# Design review of an antibody Fv against SpaK

The target is the SPI-1 type III secretion system chaperone SpaK from Erwiniaceae.

Target sequence (residues cited without a prefix): MDIDIATLVRESLRAGGCDASLLNNFDGHSTILLDFDGLSGILISVVDKQVVLWSQLCEYNSHVLSQVADRVLELLMEPVKYSVTGQLQIAREENVTVLKCVLEQDCLNEAMFGDALETFYLSLHKYCEVLR

Starting Fv (heavy chain H: and light chain L:, each numbered sequentially): VH: QVQLQQPGAELVKPGASVKLSCKASGYDFTDYKIHWVKQRPGHGLEWIGEIYPFSGKTNYNEKIQKKATLTADKSSSTAFMQLSSLTSEDSAVYYCARATFINALGVWGAGTTVTVSS VL: DILLTQSPAILSVSPGERVSFSCRASQSVSNRLHWYQQRTNGSPRLLIKYASTLVSGIPSRFSGSGSGTDFTLSINSVESEDIANYYCQQSYSKPWTFGSGTKLEIK

Here is the predicted structure of the unmutated complex.
């Protein structure tokens, strides 16, 4: 039952070409930050035995959000099969707007985790274009 | 199944312009950037620039920015490169390619051969 | 701009031999170096991404190594279908640049 999620994450990222130095502190109790040039980093956390992909989009500002709400809603309508909710989530975490996804248990293997991460990245890029 | 379709050849006169097309199929055109690469006979490969079809945002190799203009049409899933003020040095094969999300060029078109001839 | 120097310009080998292609960057590109094969009248084909990761569908006789400034592509047993030009390319900083290429010939 207790899959070594830290090992799964490390192996999936290595297979996708990630630099091993980015993984040096991950032990399943901390958060991995994947940093990309010119884009918000992707955070990988384990919460209540679930893998969560998430990223900080921008400082929370209800006026900015209302200006682009229709574009954000269009992005949210895209189905996301690797997500337990079937969609990505946009949420307020204190003073930050975040994009997040709780992965389906069925995606916790090397092949499907890599696909989920890529799809999350592609979506993140679009959200960043809308909110900046 | 992912494909980038380019016309095979274009013959143009010096000083003219040409608009090269790159039609994408087999994926969501807005998901990935399209890159353009030039190859002159007997020379290597030269990166021209990129476009993100979702937003239309471009990035150019500064040495050739004045020659090339990149656009994308979401409704036809087609990227375009317009080359202007053509000289014989612009005679080349021009490729479009799709990058992976971590910037390797994994899918290539067949290339369009542009011949600038008087 | 990051200059990629490939050597030699031409490699001439017999079938079944091991061959190595060299690519040297003018400054560190970390592991952001990729290798392409281009056969006569063909488009470039991605072989190796991130210095050493073999692309799905590429024969296992191809391998890549190196980091920073010195990179090597190897074919451990050359076949006749491997006759092509081979290019390295860096994606560490824009503008992206390619090496001048190495032509592989069969004796």

All structures and binding effects described here were computed, and none was measured.

## 1. H:Y52R/H:F101L

Swapping in H:Y52R/H:F101L gave a far weaker predicted binder than the starting design. H:Tyr52 in CDR-H2 had rested against the target's His125 and Glu129, and H:Phe101 in CDR-H3 against Phe36, Glu118 and Tyr121. The variant could not be placed reliably on the target, and either lost ring might have been responsible.

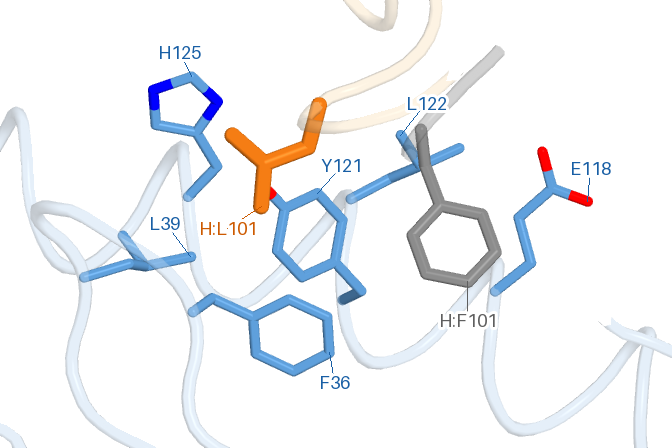
H:F101L is overlaid on the starting pose near Phe36, Glu118 and Tyr121, with the old side chain gray, the new one orange and target residues blue. The close-ups each come from a single predicted structure, whose polar contacts are dashed; some don't hold up in repeat predictions, and the text doesn't count them.

## 2. H:D31E/H:F54L/H:F101L/L:Y50Q

These replacements sharply reduced predicted affinity. H:Asp31 in CDR-H1 had touched Leu122 and formed a salt bridge with Lys126. H:Phe54 in CDR-H2 had nestled among Leu75, Lys126, Glu129 and Val130, while L:Tyr50 in CDR-L2 lay against Gly17. Both of these rings went at once, along with that of H:Phe101, and no dependable pose remained to separate their effects.

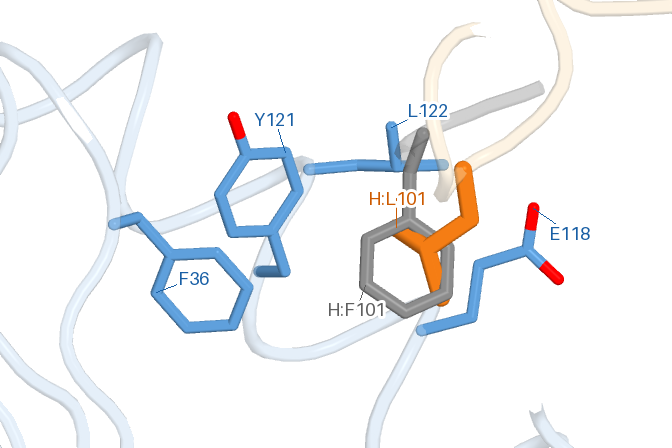
H:F101L is overlaid on the starting pose beside Phe36, Glu118 and Tyr121.

## 3. H:D31L/H:F54L

The predicted affinity of H:D31L/H:F54L came out far behind the starting design. Leucine could offer neither the charge that paired H:Asp31 with Lys126 nor the flat face of H:Phe54. Either loss could explain why the model found no convincing complex.

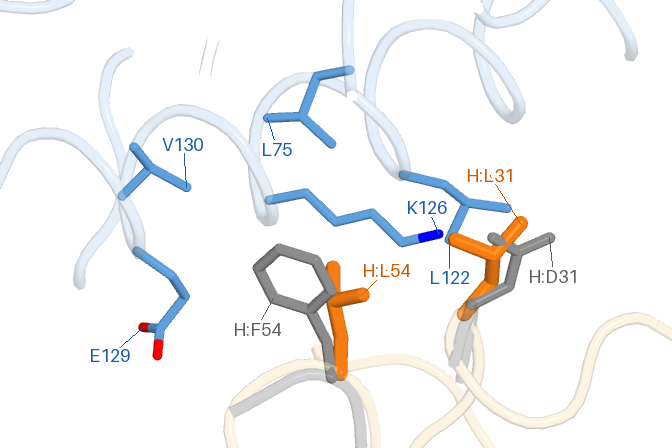
H:F54L and H:D31L are overlaid on the starting pose near Leu75, Leu122, Lys126 and Val130.

## 4. H:T30S/H:S55Y/H:F101I/L:T53D

This combination severely compromised predicted affinity. H:Thr30 in CDR-H1 had hydrogen-bonded to Lys126, H:Ser55 in CDR-H2 had done so to Glu129, and L:Thr53 in CDR-L2 had grazed Ala15 and Gly17. The variant had no reliable pose. Crowding by tyrosine or the loss of the H:Phe101 ring might have contributed, but neither was isolated.

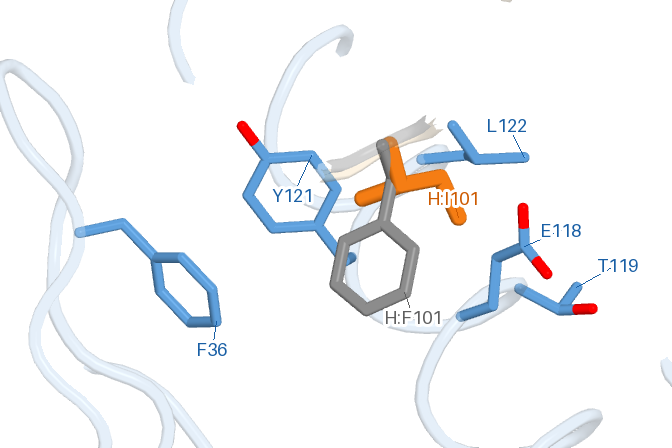
H:F101I is overlaid on the starting pose among Phe36, Glu118 and Tyr121.

## 5. H:F101W/H:N103K

The predicted effect of H:F101W/H:N103K was stronger binding. H:Trp101 kept the phenylalanine's contacts with Phe36, Glu118 and Tyr121 and also reached Leu117. Nearby in CDR-H3, H:Asn103 had made no lasting contact, whereas H:Lys103 brushed Asp37. The larger ring plausibly covered this partly hydrophobic patch better, although the lysine may also have helped. The variant became the working design.

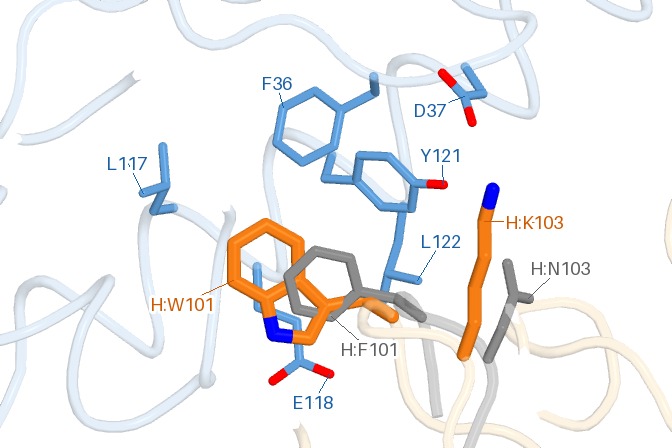
H:F101W and H:N103K are shown with Phe36, Asp37, Leu117, Glu118 and Tyr121.

## 6. H:F54L

For H:F54L, predicted binding deteriorated greatly against the working design. This replacement alone left the complex without a credible pose. Leucine is hydrophobic too, so the site between Leu75, Val130, Lys126 and Glu129 seemed to need the size or flatness of phenylalanine. The same replacement may have been enough to undermine variants 2 and 3.

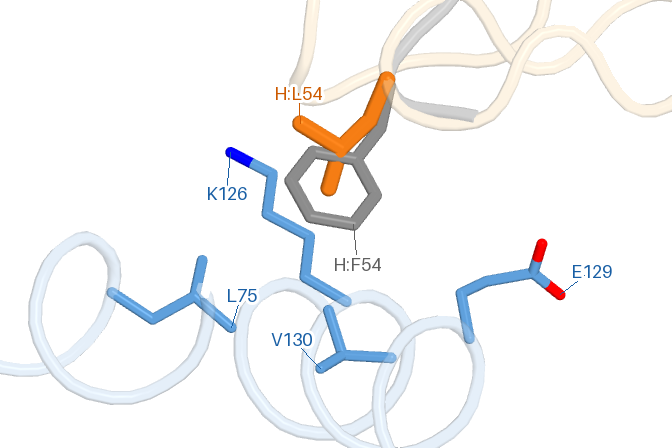
H:F54L is overlaid on the working design's pose among Leu75, Lys126, Glu129 and Val130.

## 7. H:T30W

With H:T30W swapped in, the Fv ended up a weaker predicted binder. The threonine's hydrogen bond to Lys126 disappeared, and tryptophan found no lasting contact. The salt bridge from H:Asp28 to Lys126 also went, as did a contact between L:Tyr50 and Cys18. The bulky ring probably disturbed the polar cluster around the target lysine.

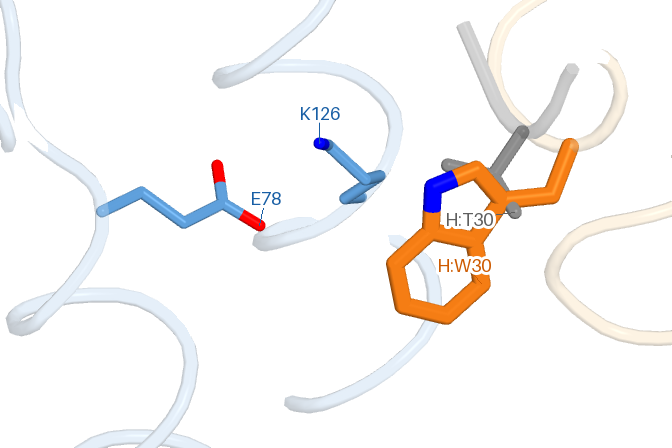
H:T30W is shown near Glu78 and Lys126.

## 8. H:T30V/H:Y52W

H:T30V/H:Y52W greatly reduced predicted affinity, and the binding mode became uncertain. Valine resembles threonine in shape but lacks the hydroxyl to hydrogen-bond with Lys126. Tryptophan may have fitted poorly where H:Tyr52 met His125 and Glu129. The two effects could not be separated.

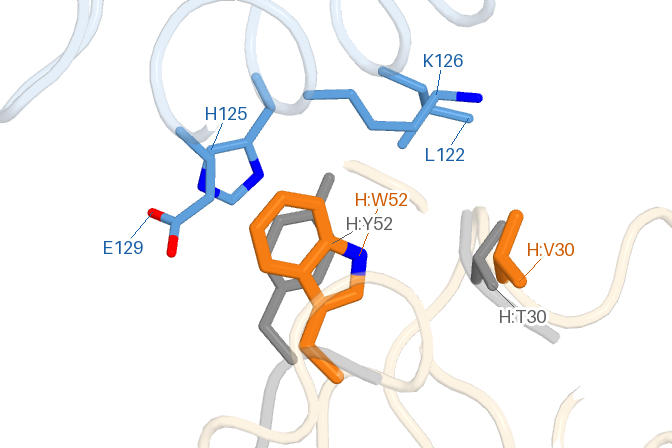
H:Y52W and H:T30V are shown with His125, Lys126 and Glu129.

## 9. H:F54V/H:I102W

The computed affinity of H:F54V/H:I102W fell far behind the working design, with no trustworthy pose. Valine offered even less surface than the leucine tried at H:54, which could account for the result. H:Ile102 in CDR-H3 had only skimmed Gly16 and Cys18, and the effect of enlarging it remained unknown.

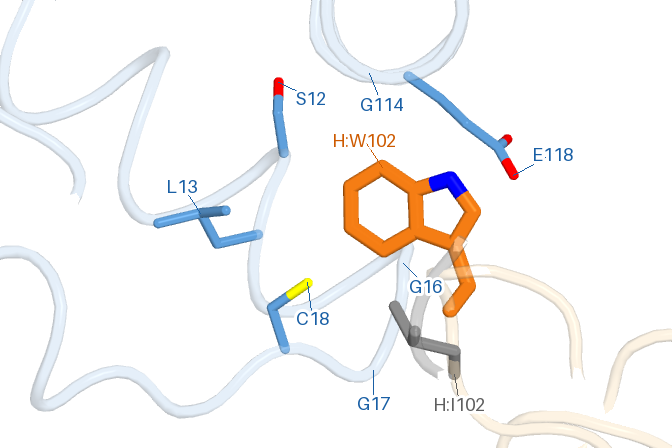
H:I102W is shown near Gly16, Gly17, Cys18 and Glu118.

## 10. H:Y32I

H:Y32I compromised predicted affinity. H:Tyr32 in CDR-H1 had both hydrogen-bonded to Glu118 and leaned on Leu122, one helical turn away. Isoleucine lost the bond and scarcely reached Leu122. The position appeared to suit a long ring with a polar tip.

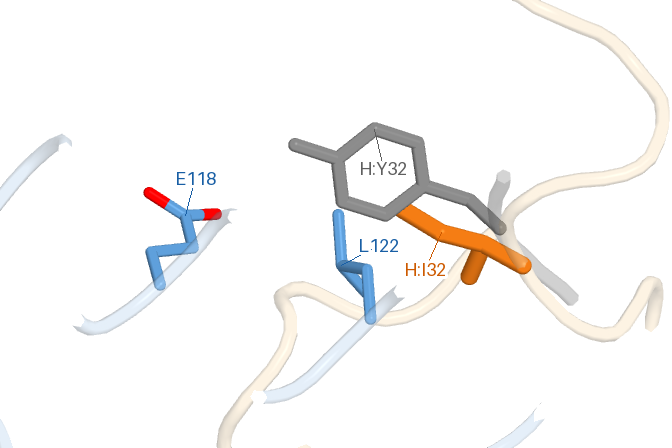
H:Y32I is shown beside Glu118 and Leu122.

## 11. H:Y52L

The predicted effect of H:Y52L was much weaker binding. Removing the tyrosine that lay across His125 and Glu129 was enough to leave the pose unresolved. Together with the arginine and tryptophan variants, which carried other replacements too, this suggested a need for tyrosine's particular shape or hydroxyl.

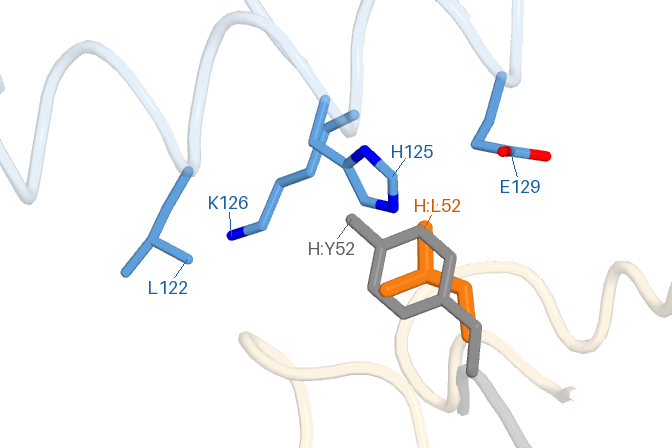
H:Y52L is shown with Leu122, His125, Lys126 and Glu129.

## 12. H:K57R

For H:K57R, modelled binding improved. H:Lys57 in CDR-H2 touched Glu129 in the working design but no longer showed the salt bridge of the starting model. Arginine formed that bridge and also lay against Arg132. Its broad guanidinium group apparently gained enough to outweigh the nearby like charge and a lost contact between L:Tyr50 and Cys18. The replacement was carried forward.

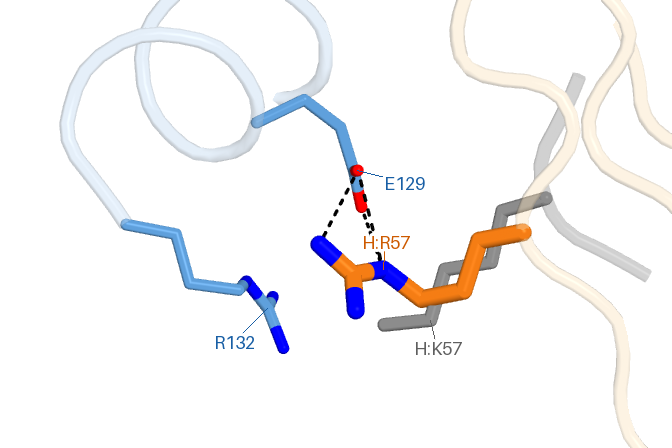
H:K57R is shown with Glu129 and Arg132.

## 13. H:K33E

Swapping in H:K33E gave a stronger predicted binder. Both the lysine and the glutamate at this CDR-H1 position only grazed His125, so the contacts did not explain the gain. A negative charge may have been more welcome near His125 and Lys126. H:Glu33 joined the working design.

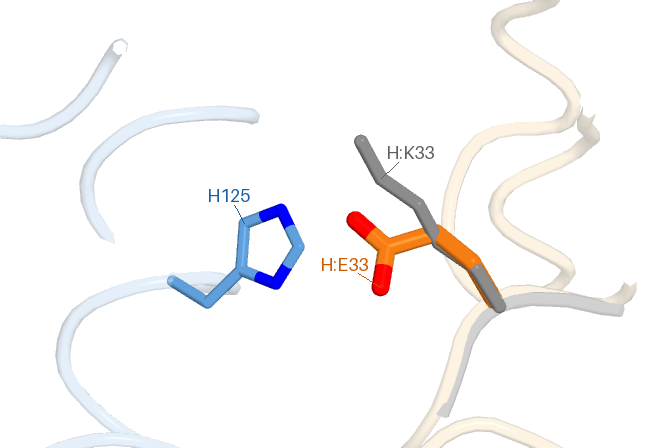
H:K33E is shown next to His125.

## 14. H:F54E/H:R57Y

H:F54E/H:R57Y cut predicted affinity steeply and left no well-defined complex. Glutamate brought a negative charge to a site bordered by Leu75, Val130 and the acidic Glu129. Tyrosine could not reproduce the salt bridge from H:Arg57 to Glu129. Either change might have been costly.

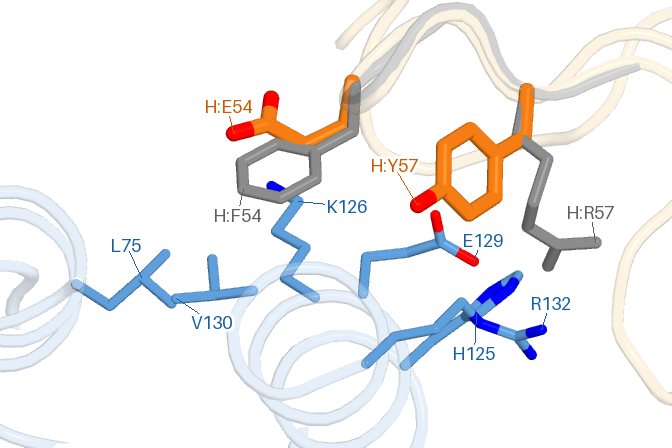
H:F54E and H:R57Y are overlaid on the working design's pose near Leu75, Glu129, Val130 and Arg132.

## 15. H:I102T/H:A104I/H:G106A/L:R32K

The predicted affinity of this variant came out ahead of the working design. In CDR-L1, L:Arg32 had made no persistent contact, whereas L:Lys32 settled against Asp19, in a target loop, and formed a salt bridge. The three CDR-H3 positions had no stable target contact before or after, though they might have shaped their own loop. The bridge was a plausible contributor but was not tested alone. All four replacements were kept.

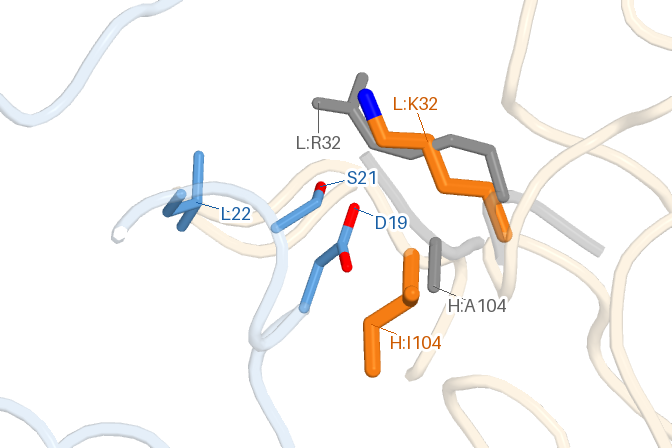
L:R32K and H:A104I are shown with Asp19, Ser21 and Leu22.

## 16. H:Y32G/H:Y52H/H:F54Y/H:W101E

This set of replacements badly compromised predicted affinity, and no reliable pose emerged. Glycine removed the side chain that engaged Glu118 and Leu122, and glutamate replaced H:Trp101 beside the like-charged Glu118. Histidine shrank the ring at H:52, while tyrosine added a hydroxyl at H:54. Those two subtler changes could not be judged amid the others.

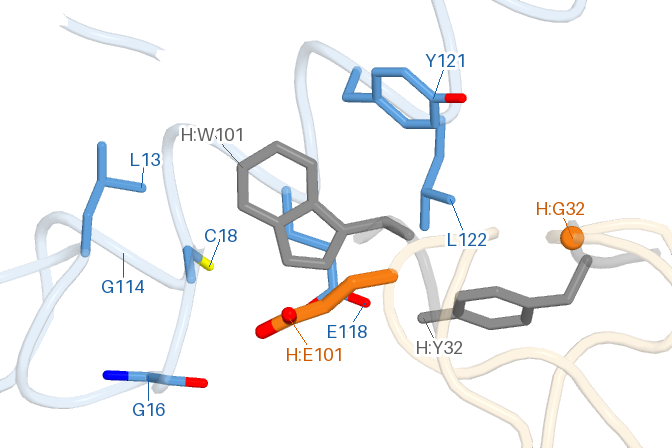
H:W101E and H:Y32G are overlaid on the working design's pose near Glu118, Tyr121 and Leu122.

## The final design and what the predictions favor

Variant 15 was the best overall, with a confidently modelled interface and far better predicted binding than the start. It carried H:K33E/H:K57R/H:F101W/H:I102T/H:N103K/H:A104I/H:G106A/L:R32K.

Final sequence: VH: QVQLQQPGAELVKPGASVKLSCKASGYDFTDYEIHWVKQRPGHGLEWIGEIYPFSGRTNYNEKIQKKATLTADKSSSTAFMQLSSLTSEDSAVYYCARATWTKILAVWGAGTTVTVSS VL: DILLTQSPAILSVSPGERVSFSCRASQSVSNKLHWYQQRTNGSPRLLIKYASTLVSGIPSRFSGSGSGTDFTLSINSVESEDIANYYCQQSYSKPWTFGSGTKLEIK

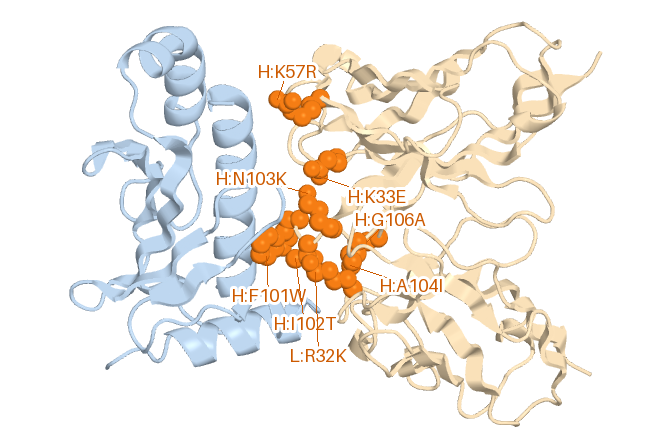
The final complex is shown with the target pale blue, the binder pale orange and side chains that differ from the start as orange spheres.

The predictions favored aromatic side chains along the target helix spanning Leu117 to Val130. These were phenylalanine at H:54 against Leu75 and Val130, tyrosine at H:52 against His125 and Glu129, and tyrosine at H:32 for Glu118 and Leu122. Tryptophan at H:101, introduced together with H:Lys103, covered Phe36, Leu117, Glu118 and Tyr121, and that lysine hydrogen-bonded to Tyr121 in the final model.

Around these rings, the models favored complementary polar groups: H:Asp28, H:Thr30 and H:Asp31 for Lys126, H:Ser55 and H:Arg57 for Glu129, and glutamate over lysine at H:33. On the light chain, L:Lys32 paired with Asp19, L:Tyr50 lay along Gly17 to Asp19, L:Thr53 touched Gly17, and the framework residue L:Lys49 hydrogen-bonded to the Gly16 backbone.

The clearest changes to avoid were leucine at H:52 or H:54, isoleucine at H:32 and tryptophan at H:30, each of which weakened predicted binding by itself. Non-aromatic residues at H:101 also fared poorly, though only in combinations. Overall, the predictions favored keeping the central rings and adding well-placed charges at their edges.